# Shaping a nanobody against the Upf1 CH-rich domain

The target is the CH-rich domain of Upf1, the ATP-dependent helicase NAM7 of Saccharomyces cerevisiae.

Target sequence: SPSASDNSCAYCGIDSAKCVIKCNSCKKWFCNTKNGTSSSHIVNHLVLSHHNVVSLHPDSDLGDTVLECYNCGRKNVFLLGFVSAKSEAVVVLLCRIPCAQTKNANWDTDQWQPLIEDRQLLSWVAEQPTEEEKLKARLITPSQISKLEAKWRSN

Starting nanobody, numbered sequentially rather than by an antibody scheme: EVQLVESGGGLVQAGGSLRLSCAASGFTFGIVTMDWYRQAPGKQRVVVASIDDDGSTEYSNSVKGRFTISRDNAKNTVYLQMNSLKPEDTAVYYCAALEDIEATSQEDYYWGQGTQVTVSS

Structure prediction before any mutation:
Amino acid sequence: SPSASDNSCAYCGIDSAKCVIKCNSCKKWFCNTKNGTSSSHIVNHLVLSHHNVVSLHPDSDLGDTVLECYNCGRKNVFLLGFVSAKSEAVVVLLCRIPCAQTKNANWDTDQWQPLIEDRQLLSWVAEQPTEEEKLKARLITPSQISKLEAKWRSN
Amino acid sequence: EVQLVESGGGLVQAGGSLRLSCAASGFTFGIVTMDWYRQAPGKQRVVVASIDDDGSTEYSNSVKGRFTISRDNAKNTVYLQMNSLKPEDTAVYYCAALEDIEATSQEDYYWGQGTQVTVSS
Repeated sequence: SPSASDNSCAYCGIDSAKCVIKCNSCKKWFCNTKNGTSSSHIVNHLVLSHHNVVSLHPDSDLGDTVLECYNCGRKNVFLLGFVSAKSEAVVVLLCRIPCAQTKNANWDTDQWQPLIEDRQLLSWVAEQPTEEEKLKARLITPSQISKLEAKWRSN
Repeated sequence: EVQLVESGGGLVQAGGSLRLSCAASGFTFGIVTMDWYRQAPGKQRVVVASIDDDGSTEYSNSVKGRFTISRDNAKNTVYLQMNSLKPEDTAVYYCAALEDIEATSQEDYYWGQGTQVTVSS
């Protein structure tokens, strides 16, 4: 298996494949923990940067995947959710509007749930780091986050 | 040459208090983030508290509410006030300087030599 990219969280350094998500706009990785923030690091970054397209880690359970609506291809993660396929143990990603509002025999759109809830990605999309991983991570302050995001925006 | 020198460690009874100091030299102190880390016997070095150049702070969950990090830029010194000490706080405490704001690996930090804190029951 390839070791293709630096996948460590740009805020805190956590690098577990199941915990980190790539922002496709800036190519930086962020974990799904709220350590030092009110939103998980990936959600915090997306909000501050106004970015909204993400990819999963190649070694994650779902593989190297850009999160997008199955029906229309929309990639804005803040507008995406999922439904379960009725005949299989799989999930289908659909944007809230219009695709989750369009009736379809293959899935029950009344069961749609957003991918981002409680200011973090759902745990099956990106896991929470273990307590041991958090103890090894940098303890970033809100001021440092603001300075990093500003620095990245100006280059 | 960057130097970080910790002091103020010692033996203290559970429930007691200690104040650690870290004197810094060899860099522009007022623009650098300063951290305290600790390493218990047989364990990895872990973060305790962080203070940015503008005074913003953050703490690990294990010490939040009991420890306070502060800095005195006129004296190039960072402090850790440790209250309500518990035996599990026993460790060598290290001062660290994070000169590069983008650094997230401990190998990129500057480190002091450490000061021993022992909390007895």

Every structure and binding outcome here is a prediction, with no measured affinity behind it.

## F29->S/E58->A/I101->L/A103->G

What happens when the starting nanobody takes F29->S/E58->A/I101->L/A103->G? It ranks far lower, and the starting design stays.

Originally, binder E58 in CDR2 rests against target G36 and T141, while the CDR3 backbone at I101 and A103 hydrogen-bonds to target R138. Binder F29 has no stable partner on the target. The mutant cannot be placed reliably, so its contacts are unknown. Glycine may loosen CDR3, but no mutation can be singled out.

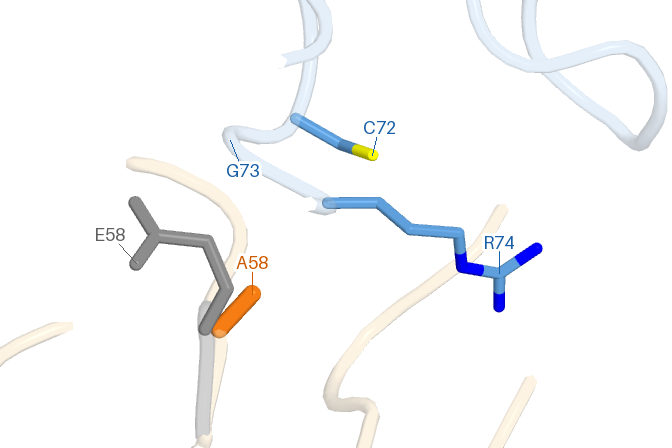
E58->A near target C72, G73 and R74, with the old binder laid onto the new pose, the old side chain gray, the new one orange and target residues blue. Throughout, dashed lines are the polar contacts of just the one model drawn; the description keeps to bonds found in a majority of the models.

## I31->D/E58->R/L98->H/S105->R

How does the same starting point respond to I31->D/E58->R/L98->H/S105->R? This design ranks higher and becomes the best design so far.

Binder R58 hydrogen-bonds to target N35 and the backbone of I140, and lies along L139, I140 and T141. In CDR3, R105 reaches target S5 and forms a salt bridge with D15, where serine had no lasting contact. Binder H98 sits against target R138 as leucine did, and position 31 stays out of the interface. The long arginines look like the main contributors, though this design cannot divide the credit.

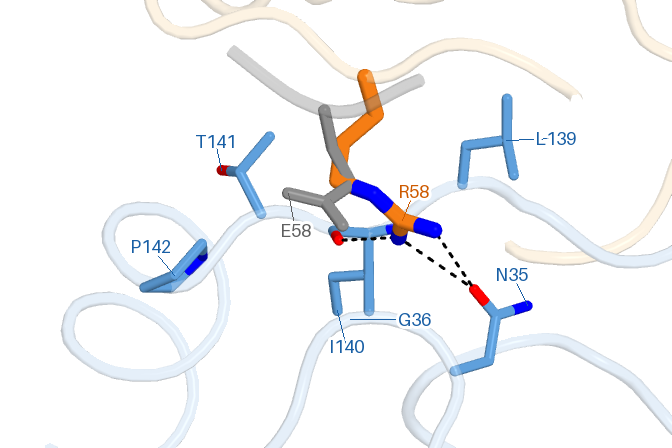
E58->R with target N35, G36 and L139 through P142.

## H98->K

What does H98->K do in CDR3? It is predicted to impair binding, so histidine stays.

The binder's histidine ring rests against target R138, whereas lysine puts a positive charge beside that positive side chain. Histidine is mostly uncharged at neutral pH, which makes new repulsion a likely cause.

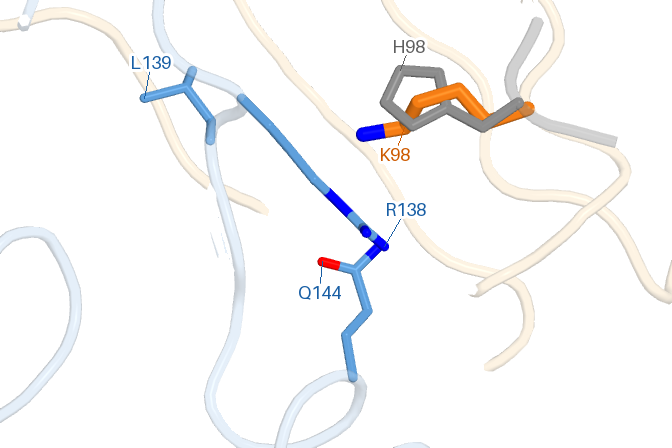
H98->K with target R138, L139 and Q144.

## R58->A/T104->Y/R105->S/Y109->A

Where does R58->A/T104->Y/R105->S/Y109->A land? It ranks lower than the best design so far and is set aside.

Binder A58 keeps only target L139, losing arginine's hydrogen bonds, and S105 gives up the salt bridge to target D15. Binder A109 loses a glancing contact with target R138. Tyrosine at 104 trades target Y11 and C12 for S8, G13 and R138, with a hydrogen bond to S8. Removing both arginines may outweigh these gains, but the effects are entangled.

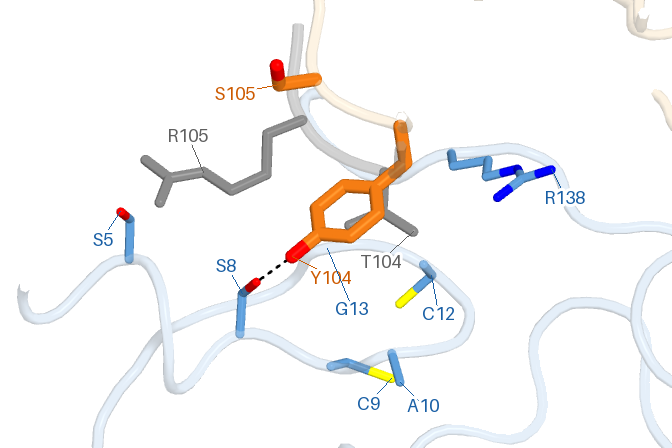
T104->Y/R105->S with target S5, S8, C12, G13 and R138.

## Y59->W

Does a larger ring in CDR2, Y59->W, make a difference? The design ranks lower, and tyrosine is retained.

Either ring only grazes target L139. Elsewhere, binder V46 loses target L135 and binder S56 loses target T141, while binder T33, S50 and D52 gain packing. Tryptophan may nudge the binder's seating, but its own contacts do not explain the result.

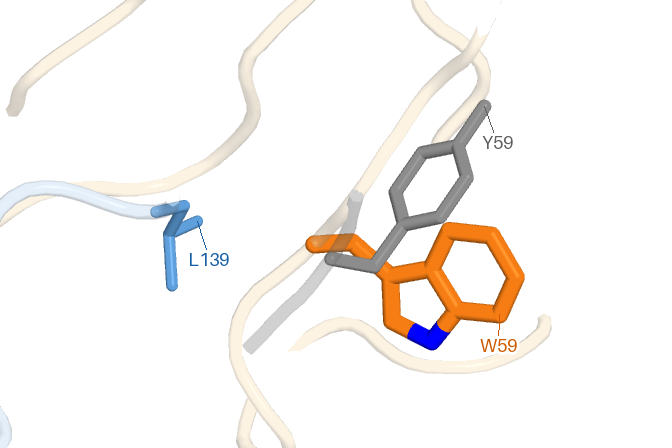
Y59->W beside target L139.

## T104->Q

And what of T104->Q in CDR3? The prediction is impaired binding, so threonine remains.

Binder T104 fits against target Y11 and C12. Glutamine exchanges that fit for a hydrogen bond to the backbone of target A10. Meanwhile, binder A103 loses its backbone hydrogen bond to target R138, and binder E102 its salt bridge to target K151. The longer side chain seems to find a partner at its neighbors' expense.

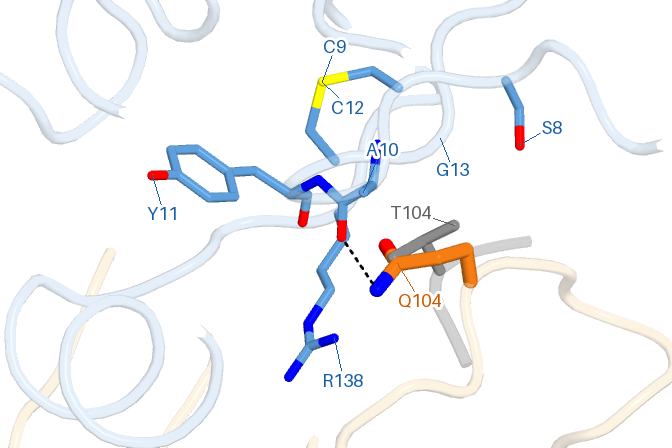
T104->Q with target S8 through G13 and R138.

## D52->N/R58->V/I101->L/E102->A

What follows from D52->N/R58->V/I101->L/E102->A? The design ranks far lower and is discarded.

All the replaced residues touch the target. Binder D52 hydrogen-bonds to target T141, R58 to target N35 and I140, and the I101 backbone to target R138. Binder E102 pairs with target K151 and hydrogen-bonds to W152. No trustworthy arrangement emerges for the mutant, perhaps because both CDR2 and CDR3 lose polar anchors at once.

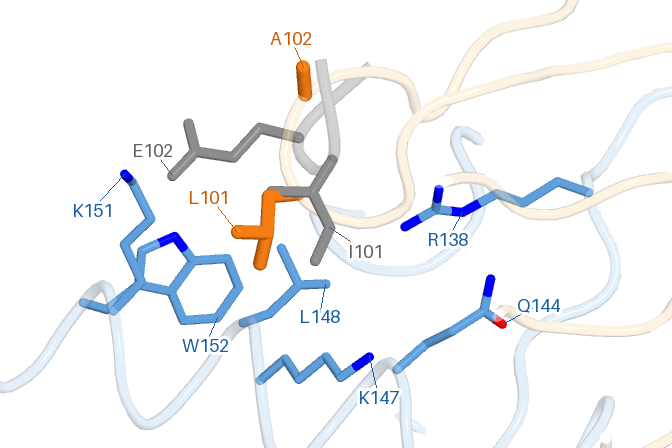
I101->L/E102->A with target R138, K147, L148, K151 and W152.

## R58->S

How does R58->S fare on its own? It ranks lower, leaving arginine in place.

Binder S58 still touches target L139 and T141 and hydrogen-bonds to the I140 backbone, but the bond to N35 and the packing against I140 disappear. Binder H98 also slips off target R138. Although binder D52 and S56 gain hydrogen bonds, serine may simply be too short to cover this stretch well.

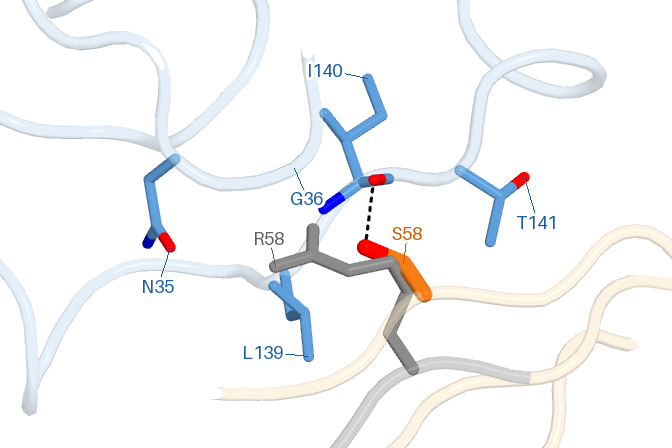
R58->S with target N35, G36, L139, I140 and T141.

## D52->H/R58->S/T104->P/R105->H

What if that serine comes as part of D52->H/R58->S/T104->P/R105->H? The combination is predicted to impair binding, and none of it is kept.

Binder H52 stays against target Q144 but lacks aspartate's hydrogen bond to T141, and binder S58 touches only target L139. Proline at 104 shifts from target Y11 and C12 to G13 and R138. Histidine at 105 replaces the salt bridge to target D15 with hydrogen bonds to D6 and S8. Since R58->S is unfavorable alone, the other mutations cannot be judged here.

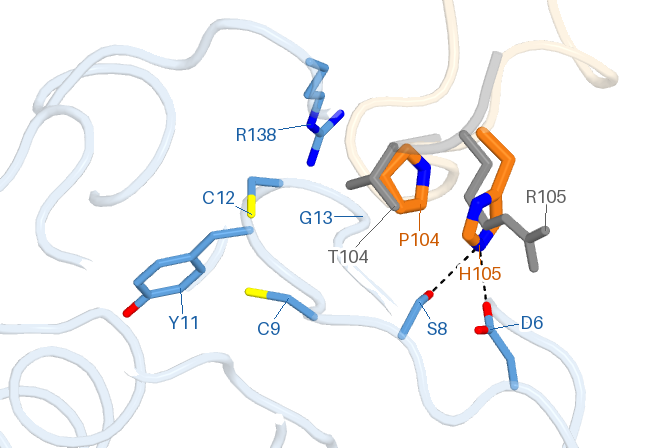
T104->P/R105->H with target D6, S8, Y11, C12, G13 and R138.

## D54->G

What comes of removing a CDR2 side chain with D54->G? The design ranks slightly higher and is now the best design so far.

Binder D54 hydrogen-bonds to target S143, while glycine makes no persistent contact, so the contacts do not account for the gain. Glycine allows backbone angles that other residues find costly, and it may let the loop turn more comfortably.

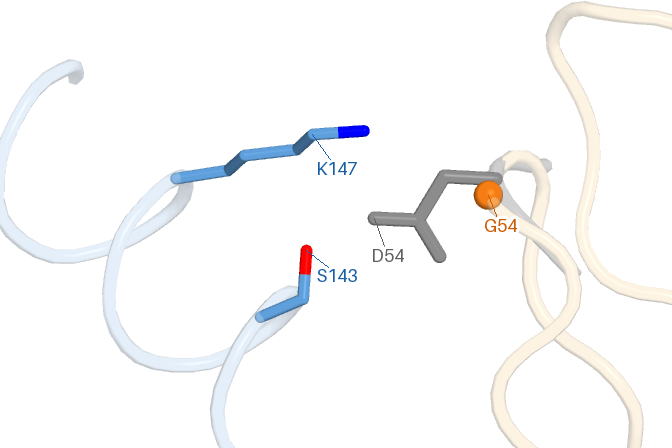
D54->G with target S143 and K147.

## H98->Y

With G54 in place, how does H98->Y compare? It is predicted to improve binding slightly, and it is carried forward.

By now binder H98 only brushes target R138. Tyrosine hydrogen-bonds to both R138 and Q144 of the target, and binder I101 and E102 gain packing against target Q144 and K151, respectively. A longer, neutral ring with a hydroxyl tip plausibly reaches these polar partners without the repulsion that lysine brings.

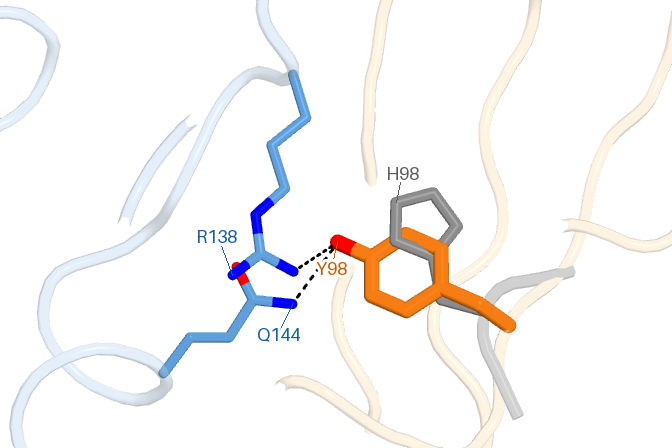
H98->Y with target R138 and Q144.

## R105->S

What is the effect of restoring the original serine through R105->S? The design ranks lower, so arginine stays.

Binder R105 now merely skims target P2, S3 and D6, and serine holds on to nothing. Farther off, binder Q44 and V46 lose their packing against target K136 and L135. Such faint local contacts explain little, though arginine may offer a loose attraction to the target's acidic D6 and D15.

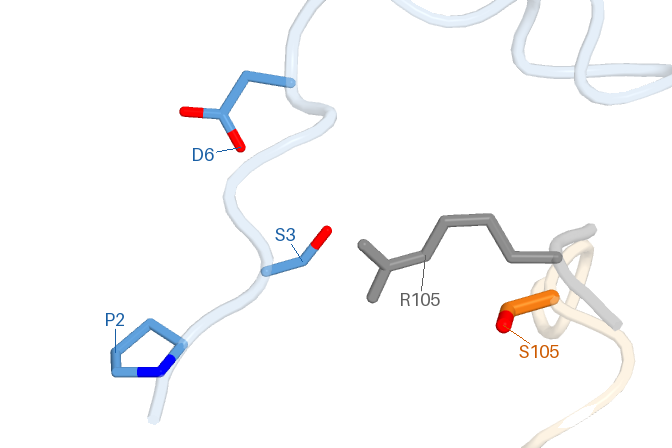
R105->S with target P2, S3 and D6.

## V32->A

Does V32->A, in CDR1, change anything? It ranks higher and gives a new best design so far.

Neither valine nor alanine makes a sustained contact with the target. Elsewhere, binder R58 gains packing against target I140, and binder I101 loses it against target Q144. The smaller residue may help the loops settle, but the contacts offer no clear explanation.

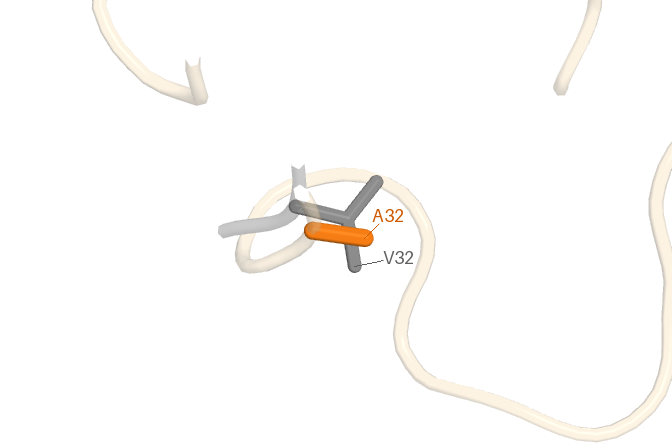
V32->A, with no target residue close enough to be drawn.

## R58->A

Where does R58->A stand as a single mutation? It probably ranks lower, and it is not adopted.

Binder R58 spans target G36, L139, I140 and T141 and hydrogen-bonds to N35 and the I140 backbone. Alanine reaches only target T141. The outcome is uncertain, but it agrees with the serine result in suggesting that short side chains cover too little of this surface.

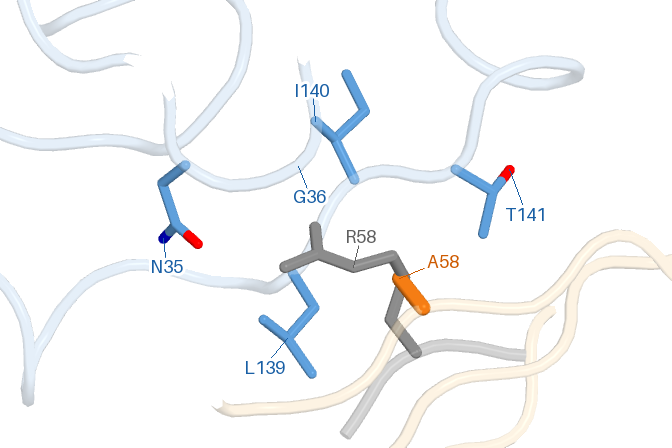
R58->A with target N35, G36, L139, I140 and T141.

## Y98->L

What happens when Y98->L brings back the starting leucine? Binding is predicted to suffer, and tyrosine keeps its place.

Leucine still leans on target R138 but cannot hydrogen-bond to it or to Q144. Binder Q106 also loses its bond to the backbone of target K136. The comparison suggests that tyrosine's polar tip adds something that hydrophobic packing alone does not supply.

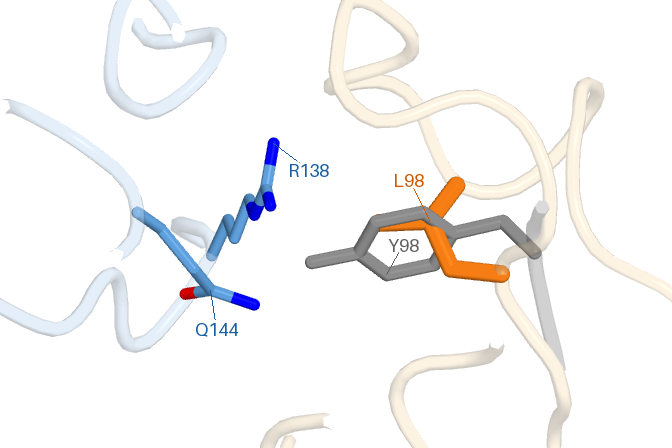
Y98->L with target R138 and Q144.

## R58->Q

How about a neutral amide, R58->Q? It ranks about the same, and the best design so far keeps arginine.

Binder Q58 lies against target L139 and T141 without arginine's hydrogen bonds, while binder R105 gains a salt bridge to target D15 that may compensate. Positive charge at 58 thus appears dispensable. Serine touches the same target residues yet ranks lower, so side-chain length may matter more than the particular partners.

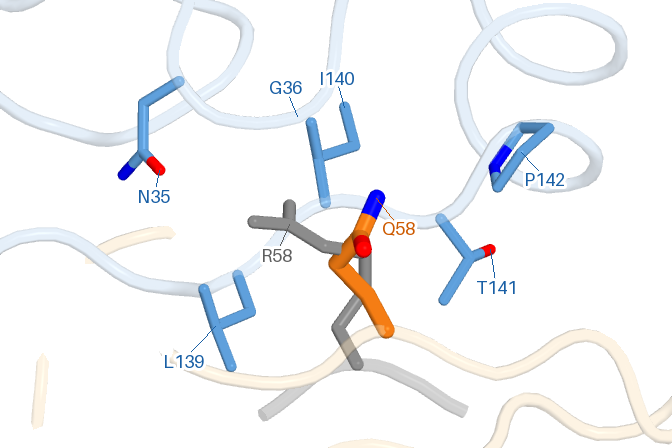
R58->Q with target N35, G36 and L139 through P142.

## R58->D/Y98->L/I101->L/Q106->R

What should we expect from R58->D/Y98->L/I101->L/Q106->R? It is predicted to impair binding greatly and is dropped.

Binder D58 retains only target L139, and L98 scarcely reaches target R138. Binder L101 preserves the backbone bond to target R138 but exchanges K147 for Q144. At binder position 106, the hydrogen bond moves from the backbone of target K136 to that of L135. Y98->L is already unfavorable alone and a short residue at 58 plausibly adds to the cost, but each mutation's share is unknown.

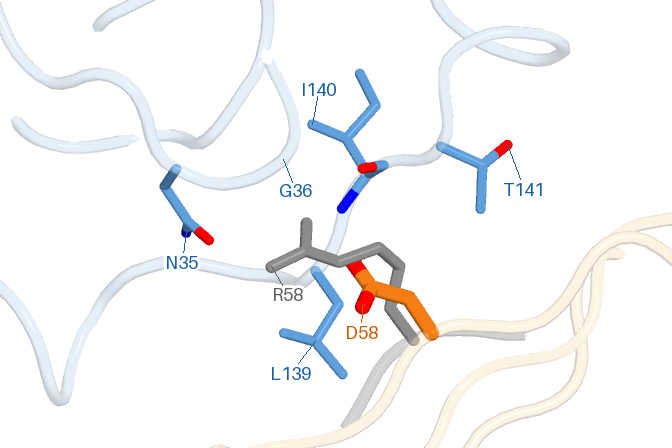
R58->D with target N35, G36, L139, I140 and T141.

## T104->Y

How does T104->Y do by itself? It probably ranks lower, so threonine is kept.

Binder T104 touches target C12. Tyrosine spreads across target S8, A10, C12, G13 and R138 and hydrogen-bonds to the C9 backbone. Yet binder A103 loses its backbone bond to target R138, just as with glutamine, and binder I101 leaves target K147. A larger residue here may pull CDR3 out of position even as it gains contacts.

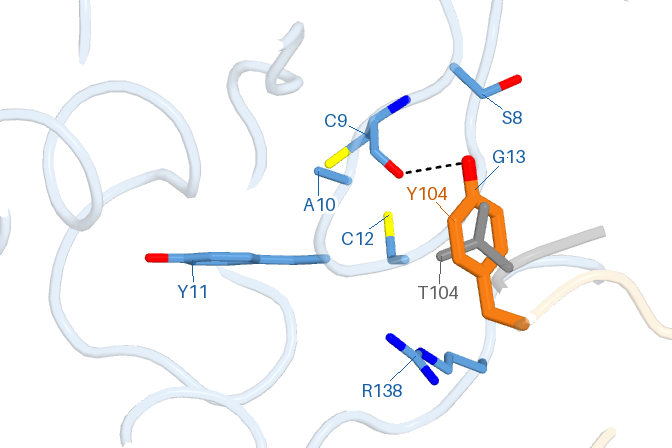
T104->Y with target S8 through G13 and R138.

## The overall best design and what the target wants

The best design carries I31->D/V32->A/D54->G/E58->R/L98->Y/S105->R. It ranks far higher than the start, and its interface is predicted with confidence.

Final sequence: EVQLVESGGGLVQAGGSLRLSCAASGFTFGDATMDWYRQAPGKQRVVVASIDDGGSTRYSNSVKGRFTISRDNAKNTVYLQMNSLKPEDTAVYYCAAYEDIEATRQEDYYWGQGTQVTVSS

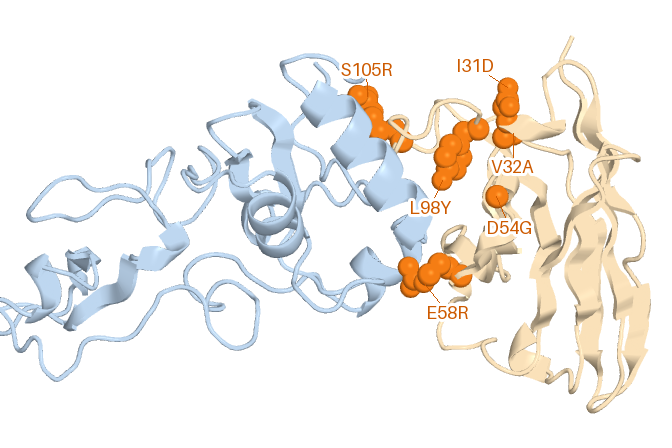
The whole final complex, with the target pale blue, the binder pale orange and the side chains that differ from the start as orange spheres.

The predictions favor a CDR3 organized around target R138. The binder backbone at I101 and A103 hydrogen-bonds to it, and a neutral, polar ring at 98, best of all tyrosine among those tried, links it with target Q144. Hydrophobic binder I101 rests against target K147 and L148, while acidic E102 meets target K151 and W152. Compact threonine is preferred at 104, and arginine over serine at 105.

In CDR2, the predictions favor a long side chain at 58, arginine or glutamine, across target L139 and T141. Binder D52 hydrogen-bonds to target T141, and binder D53 pairs with target K147. Binder T33 bonds to target Q144, and framework Q44, V46 and V47 cover target K136, L135 and L139, although none of these supporting residues is tested alone. Small residues are favored at 32 and, slightly, at 54, without steady contacts of their own.

The predictions argue against lysine or leucine at 98, short side chains at 58, tryptophan at 59 and, with less certainty for tyrosine than for glutamine, larger residues at 104. Every design that ranks far lower includes I101->L, which calls for caution even though that mutation is never isolated. Added contacts are no guarantee of better predicted binding, particularly when they cost CDR3 a backbone bond to target R138.